# Design review: a nanobody against a Paracoccaceae DUF3617 protein

The surface covered by this nanobody (VHH) consists of strands and adjoining loops on a DUF3617 domain-containing protein from Paracoccaceae, and it mixes aromatic side chains with acidic ones. All structures here were modelled, and every effect on binding is a prediction drawn from them, not a measurement.

Target sequence: MRAALILTLALMASGASAQSLYDGTWTYLDASSCRPGSDAVIRVTGSEIRYYESLCRLSNPVPVRDMGATLYDAECAGEGDTWQHRLMLMRTEEGQLLQLTPGRAQLLNACPADSPAEAPGK

Starting nanobody: QVQLQESGGGLVQAGGSLRLSCTASGRTFSVLSVGWFRQAPGKEREFVATVSLLFRRTDYADSVKGRFTISRDNAKNTVYLQMNSLKPEDTAVYYCAASYGIGSRREERYRYWGQGTQVTVSS

Here is the predicted structure of the unmutated complex.
Amino acid sequence: MRAALILTLALMASGASAQSLYDGTWTYLDASSCRPGSDAVIRVTGSEIRYYESLCRLSNPVPVRDMGATLYDAECAGEGDTWQHRLMLMRTEEGQLLQLTPGRAQLLNACPADSPAEAPGK
Amino acid sequence: QVQLQESGGGLVQAGGSLRLSCTASGRTFSVLSVGWFRQAPGKEREFVATVSLLFRRTDYADSVKGRFTISRDNAKNTVYLQMNSLKPEDTAVYYCAASYGIGSRREERYRYWGQGTQVTVSS
């Protein structure tokens, strides 16, 4: 029973986990920058962040107790290079994404509701 | 929305050193990549060096590796290019450029550009 419910509930519970909380299209600038090809726009989908020139895969999620934040290992690639760093994400009550990297923090604004997360289903 | 200003160019003898500065306006300095490009008279603009401030990674053109070093001062919103062991072939107008990314050797990836600073290396 728990194993079969874990498969069904794990899909639903995993879909509602910390990864789904950060999903969206986000910008370092104002919402007017939310255009195709903008260098200021990033996209979070599940365990993946697409930056302008790179892709990071997030692993080893550590929920930060009572903070609504998750700490990750990030493994990244772009422009023929690879690198790794730590990354923390948090949704603010104002609907922004807080991105923490060692010694630095960035608040990103949500892009409009017609972001890729609303792509038509078929 | 990002404005860049280069400084520190000038005339120097071969074997000498210069430090160029690129100061960025705006509140997003820590997530920029900043590249240095140069253009000698009659030549195409070419890549020199880049740094991603977000990811703390650097890249250099082969012709400058070991001689040029890119660094930053976050309090001053400034990226530096330290140029040592300068050669006459380093003579060019040096431009800084920026975008929100990991930094690229390709100039078309940069959205914001400074006006350039002249570096002249005499033999």
């Amino acid at each position: 029973m728990r194993a079969a419910l874990i498969l069904t509930l794990a899909l639903m519970a995993s879909g509602a986990s910390a990864q789904s909380l950060y999903d969206g299209t986000w910008t370092y600038l104002d919402a007017s920058s939310c255009r195709p090809g903008s260098d200021a726009v990033i996209r979070v989908t599940g365990s993946e962040i697409r930056y302008y020139e790179s892709l990071c895969r997030l692993s080893n999620p550590v929920p930060v107790r009572d903070m609504g934040a998750t700490l990750y290992d990030a493994e990244c690639a772009g422009e023929g290079d690879t690198w790794q760093h730590r990354l923390m994400l948090m949704r603010t009550e104002e609907g922004q994404l807080l991105q923490l990297t060692p010694g630095r923090a960035q608040l990103l604004n949500a892009c409009p509701a017609d972001s890729p997360a609303e792509a038509p289903g078929k | 929305q990002v404005q860049l200003q280069e400084s520190g160019g000038g005339l120097v003898q071969a074997g000498g050193s210069l430090r160029l500065s690129c100061t960025a306006s705006g509140r997003t300095f820590s997530v920029l990549s900043v590249g240095w490009f140069r253009q000698a008279p009659g030549k195409e603009r070419e890549f020199v060096a880049t740094v991603s401030l977000l990811f703390r990674r650097t890249d250099y053109a082969d012709s400058v590796k070991g001689r040029f070093t890119i660094s930053r001062d976050n309090a001053k919103n400034t990226v530096y290019l330290q140029m040592n062991s300068l050669k006459p072939e380093d003579t060019a107008v040096y431009y800084c450029a920026a975008s929100y990314g990991i930094g690229s050797r390709r100039e078309e990836r940069y959205r914001y550009w400074g006006q350039g600073t002249q570096v002249t290396v005499s033999s």

Numbering is sequential along each chain and follows no antibody scheme. At the start, the binder's CDR1 lay against target Tyr28 and Gln106, while CDR2 covered target Tyr51, Trp83, His85 and Arg104. CDR3 reached the target's acidic Asp39, Glu53 and Glu79.

Each mutant was built on and compared with the reference, the best design up to that point. All substitutions were in the binder.

## Leu53→Ile

Leu53, in CDR2, formed a hydrogen bond through its backbone to target Arg104. Predicted affinity was essentially unchanged with isoleucine, and the starting design remained the reference. The bond persisted, as might be expected of a contact that did not involve the side chain.

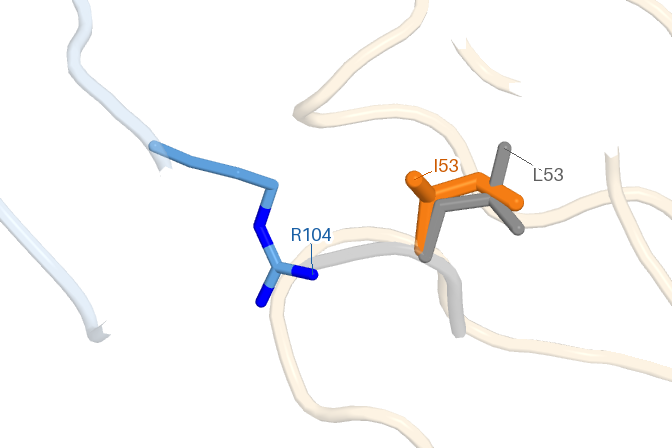
Leu53→Ile beside target Arg104, with the old side chain in gray, the new one in orange and target residues in blue. In every panel, a dashed line is a polar contact in that particular model; the description keeps to bonds found in a majority of the models.

## Ser104→Asp

Ser104, in CDR3, rested against target Glu79 and hydrogen-bonded to it. Computed binding went down sharply, and the substitution was dropped. The mutant could not be placed reliably on the target, so its contacts were unknown. Replacing a hydroxyl with a carboxylate beside a glutamate probably exchanged a hydrogen bond for repulsion.

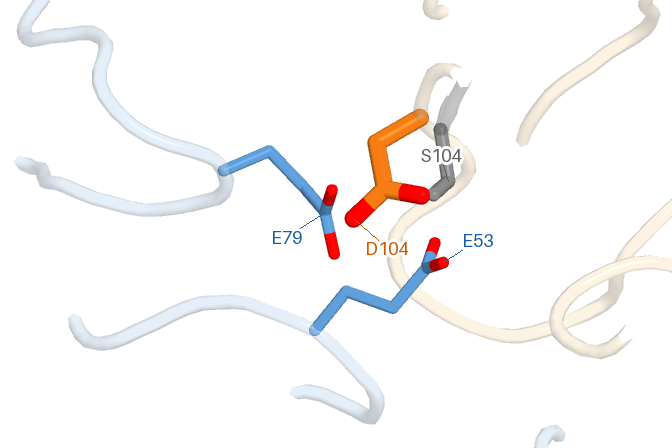
Ser104→Asp, overlaid on the reference pose, near target Glu53 and Glu79.

## Gly103→Tyr

Gly103, in CDR3, only grazed target Glu53 and Glu79. Tyrosine left predicted affinity about level and was not kept. Its ring settled against target Trp83, but other contacts shifted, including the loss of binder Leu54's backbone bond to target Arg104. Gains and losses may have cancelled.

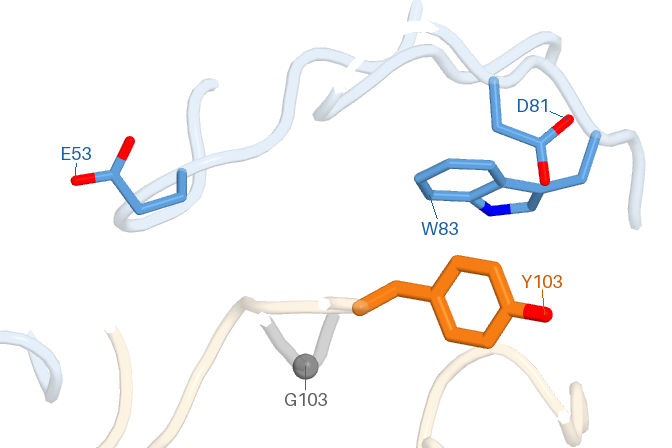
Gly103→Tyr with target Glu53, Asp81 and Trp83.

## Leu32→Asn

Leu32, in CDR1, had no consistent contact with the target. With asparagine, predicted affinity rose, and this mutant became the reference.

Asn32 lay against target Tyr28 and hydrogen-bonded to it, Arg104 and Gln106. The backbone of binder residues 29 to 31 also gained bonds to target Arg104 and Gln106, although binder Val31 lost its packing and Leu53 its backbone bond. An amide can both donate and accept hydrogen bonds, which probably suited this polar strand and helped seat the loop along it.

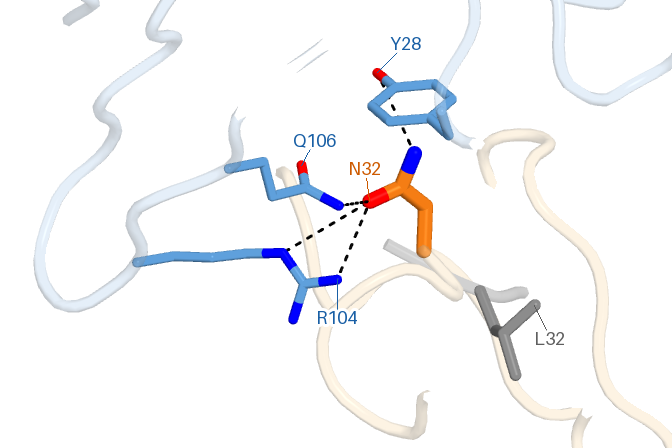
Leu32→Asn with target Tyr28, Arg104 and Gln106.

## Phe55→Leu

Phe55, in CDR2, nestled among target Tyr51, Cys56, Cys76, Trp83 and His85. Computed binding went down, so phenylalanine stayed. Leucine reached only Trp83 and His85, and neighbouring binder Leu54 lost touch with target Tyr51. In this setting, the smaller side chain probably left the hydrophobic patch underfilled.

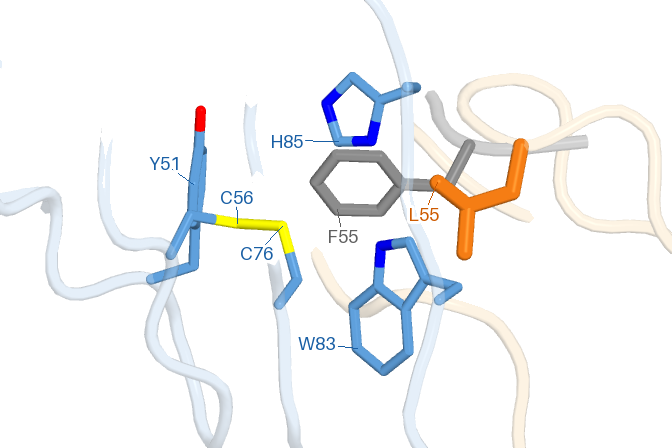
Phe55→Leu among target Tyr51, Cys56, Cys76, Trp83 and His85.

## Gly101→Asp

Gly101, in CDR3, made only glancing contact with target Asp39 and Tyr52. Predicted affinity fell steeply, and the mutant was set aside. Aspartate pressed against target Tyr52 and Glu53 and bonded to the latter's backbone, but binder Ser99 and Tyr100 lost their hydrogen bonds to target Asp39. Negative charge between acidic residues, or the loss of glycine's flexibility, may have outweighed the new contacts.

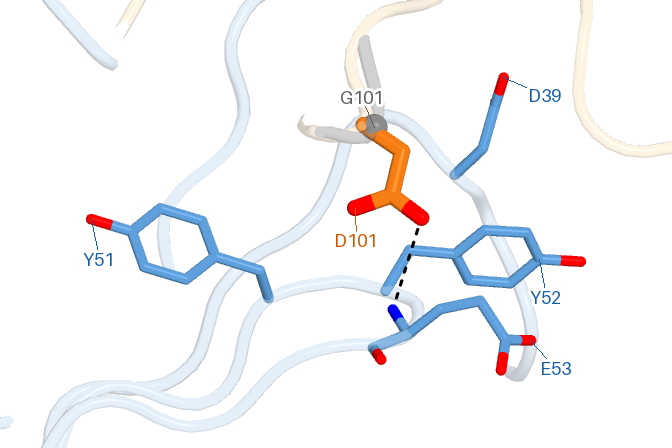
Gly101→Asp with target Asp39, Tyr51, Tyr52 and Glu53.

## Arg106→His

Arg106, in CDR3, lay at the fringe of target Glu79. Histidine made no appreciable difference to computed binding, and the reference stood. The new side chain was just as peripheral, suggesting that this position contributed little.

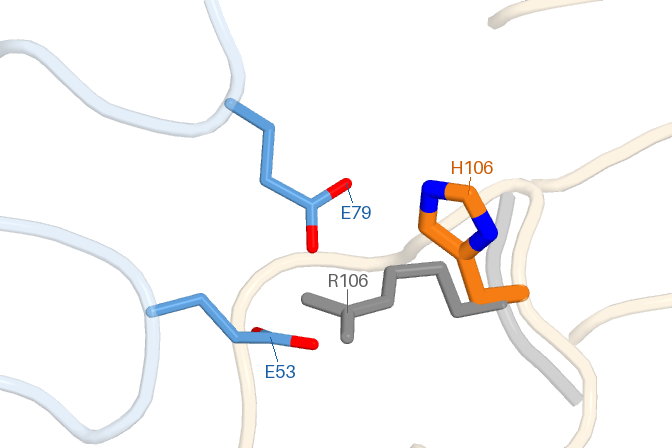
Arg106→His near target Glu53 and Glu79.

## Phe55→Leu/Arg56→Trp/Arg111→Tyr

In CDR2, Phe55 occupied the hydrophobic patch around target Trp83, while Arg56 lay against target Pro102 and bonded to its backbone. Arg111, in CDR3, formed a salt bridge with target Asp39. The combination brought a large fall in predicted affinity and was discarded.

Leu55 lacked contact with the target's cysteines, Trp56 touched target His85 and Pro102 without the backbone bond, and Tyr111 replaced the salt bridge with a hydrogen bond. The pose shifted, and CDR1 lost bonds to target Tyr28, Arg104 and Gln106. Phe55→Leu had been unfavorable alone, but the further loss could not be divided between the other substitutions.

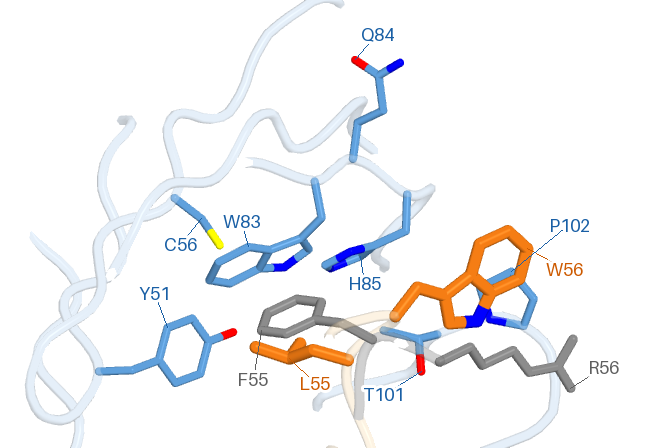
Phe55→Leu and Arg56→Trp with target Tyr51, Trp83, His85 and Pro102.

## Phe55→Trp

The reference still had Phe55 against target Tyr51, Cys56, Cys76, Trp83 and His85. Computed binding held steady with tryptophan, which was not adopted. The larger ring retained all those partners except Cys76, so the patch seemed to accommodate extra bulk without rewarding it.

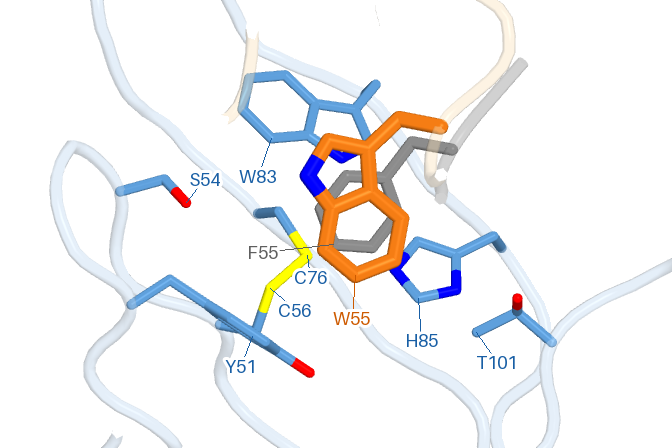
Phe55→Trp in the patch around target Tyr51, Cys56, Trp83 and His85.

## Gly103→Arg

In the reference carrying Asn32, Gly103 only brushed target Glu79. Computed binding went up, and the arginine was carried forward.

Arg103 formed a salt bridge with target Asp81 and used its backbone to bond to target Glu53. Binder Leu54 also gained contact with target Gln99 and Arg104. Since tyrosine here had been neutral in the starting design, the benefit probably came from a positive charge reaching the acidic surface more than from size alone.

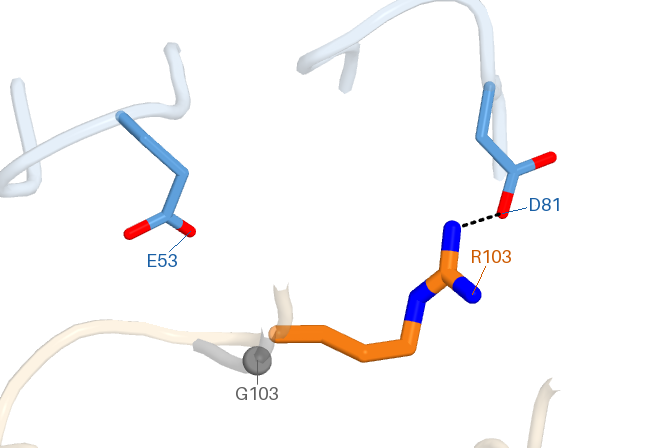
Gly103→Arg with target Glu53 and Asp81.

## Asn32→Tyr/Leu53→Asn/Tyr100→Arg

Asn32 hydrogen-bonded to target Tyr28, Arg104 and Gln106, whereas Leu53 scarcely reached target Arg104. Tyr100, in CDR3, lay across target Tyr28, Leu29, Asp39 and Ala40, with its backbone bonded to Asp39. Predicted affinity fell a long way, and the reference was retained.

Modelling gave no dependable arrangement for this complex. Losing the Asn32 bonds was a plausible cause, given the earlier gain there, but the other substitutions could have contributed.

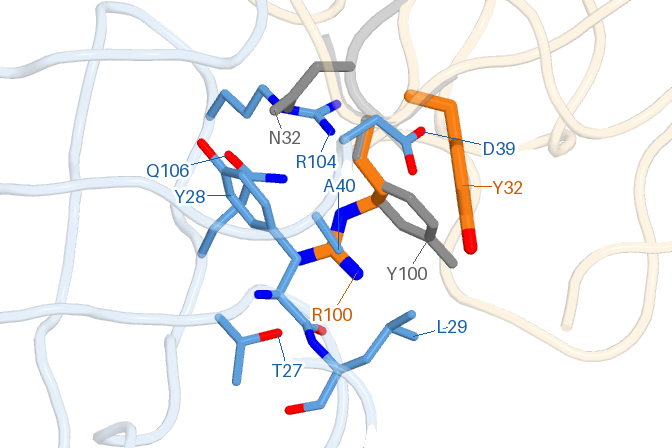
Asn32→Tyr and Tyr100→Arg, overlaid on the reference pose, near target Tyr28, Leu29, Asp39, Arg104 and Gln106.

## Leu54→Met/Tyr100→Ala/Arg109→Ile

Leu54, in CDR2, contacted target Tyr51, Gln99, Thr101 and Arg104. Tyr100 covered the target loops around Tyr28 and Asp39, and Arg109, in CDR3, touched target Tyr52 and formed a salt bridge with target Glu79. Computed binding went down markedly, and none of these substitutions was kept.

Met54 exchanged target Arg104 for Tyr28, Ala100 reached only target Asp39 and Ala40, and Ile109 could not form the salt bridge. CDR1 also lost hydrogen bonds. Reduced packing and lost charge pairing may both have mattered, but neither was isolated.

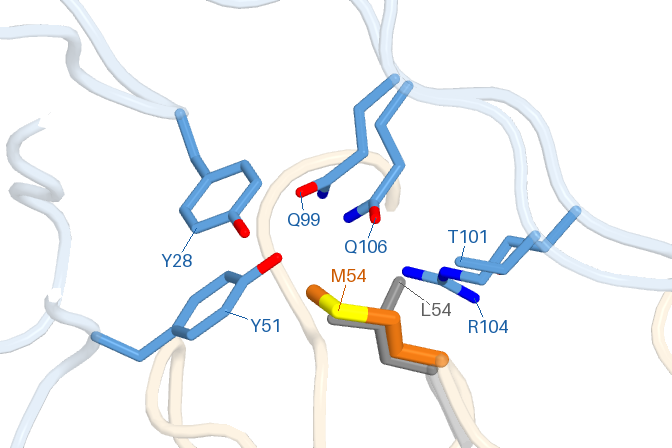
Leu54→Met with target Tyr28, Tyr51, Gln99, Thr101 and Arg104.

## Phe29→Asn/Phe55→Ile/Tyr100→His

Phe29, in CDR1, bonded through its backbone to target Arg104 and Gln106. Phe55 made broad contact with the patch around target Trp83, and Tyr100 still spanned target Tyr28, Leu29, Asp39 and Ala40. Together the substitutions raised predicted affinity, giving a new reference.

Asn29 preserved the backbone bonds and added a bond to the backbone of target Ala105. Ile55 touched only target Trp83 and His85, while His100 lost target Tyr28 and the bond to Asp39. Elsewhere, binder Arg27, Arg57 and Arg103 gained contacts with target Leu29, Thr82 and Trp83, respectively, and Ser30 and Asn32 lost some bonding.

The contacts did not clearly explain the gain, and no single substitution could be credited. Ile55 covered as little as leucine had, so a smaller residue there was apparently tolerable in this combination.

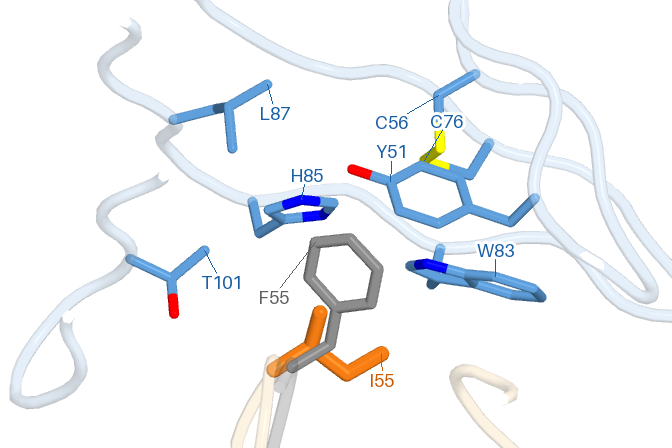
Phe55→Ile in the patch around target Tyr51, Trp83 and His85.

## Arg109→Tyr

Arg109 lay along target Tyr52 and Glu53 and paired with the charge of target Glu79. Predicted affinity fell, so arginine was retained. Tyrosine touched the same residues but made no salt bridge, and binder Arg56 and Arg57 lost bonds to the target backbone. The charge probably mattered, consistent with the earlier combination containing Ile109.

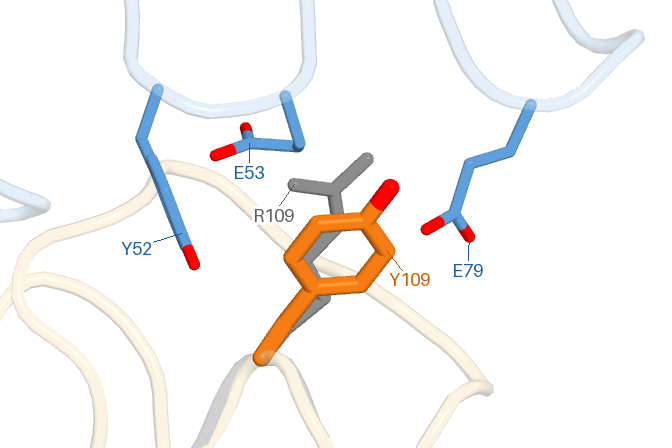
Arg109→Tyr with target Tyr52, Glu53 and Glu79.

## Ile102→Leu

Ile102, in CDR3, sat against target Tyr51 and Trp83, its backbone bonded to target Glu53. Computed binding hardly moved, and the reference stayed. Leucine lost Trp83 but kept the other contacts, suggesting that either branched shape would serve.

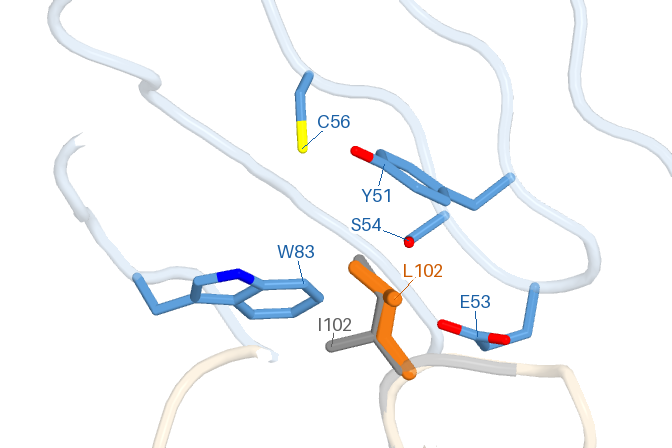
Ile102→Leu with target Tyr51, Glu53 and Trp83.

## The final design and what the target favors

The best design carried Phe29→Asn/Leu32→Asn/Phe55→Ile/Tyr100→His/Gly103→Arg. Its predicted affinity was far above that of the start, and its interface was modelled with confidence.

Final nanobody: QVQLQESGGGLVQAGGSLRLSCTASGRTNSVNSVGWFRQAPGKEREFVATVSLLIRRTDYADSVKGRFTISRDNAKNTVYLQMNSLKPEDTAVYYCAASHGIRSRREERYRYWGQGTQVTVSS

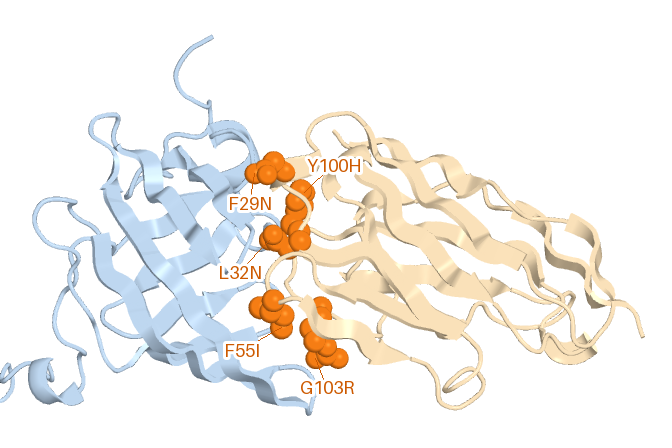
The final complex, with the target in pale blue, the binder in pale orange and side chains that differ from the start as orange spheres.

The predictions favored hydrogen bonding from CDR1 to target Tyr28 and the strand from Arg104 to Gln106, with asparagine at binder position 32 the best-supported choice. Against target Tyr51, Trp83 and His85, they favored hydrophobic side chains at binder positions 55 and 102. Leucine at 55 lowered computed binding on its own, and isoleucine there, like Asn29 and His100, was supported only in combination.

On the acidic surface, the models favored binder Arg103 facing target Asp81, and Arg109 and the hydroxyl of Ser104 facing target Glu79. Binder Arg57 and Arg111 also paired with target Asp81 and Asp39, though neither was tested alone. The predictions argued against giving up the charge at binder position 109, and most strongly against putting aspartate at 101 or 104.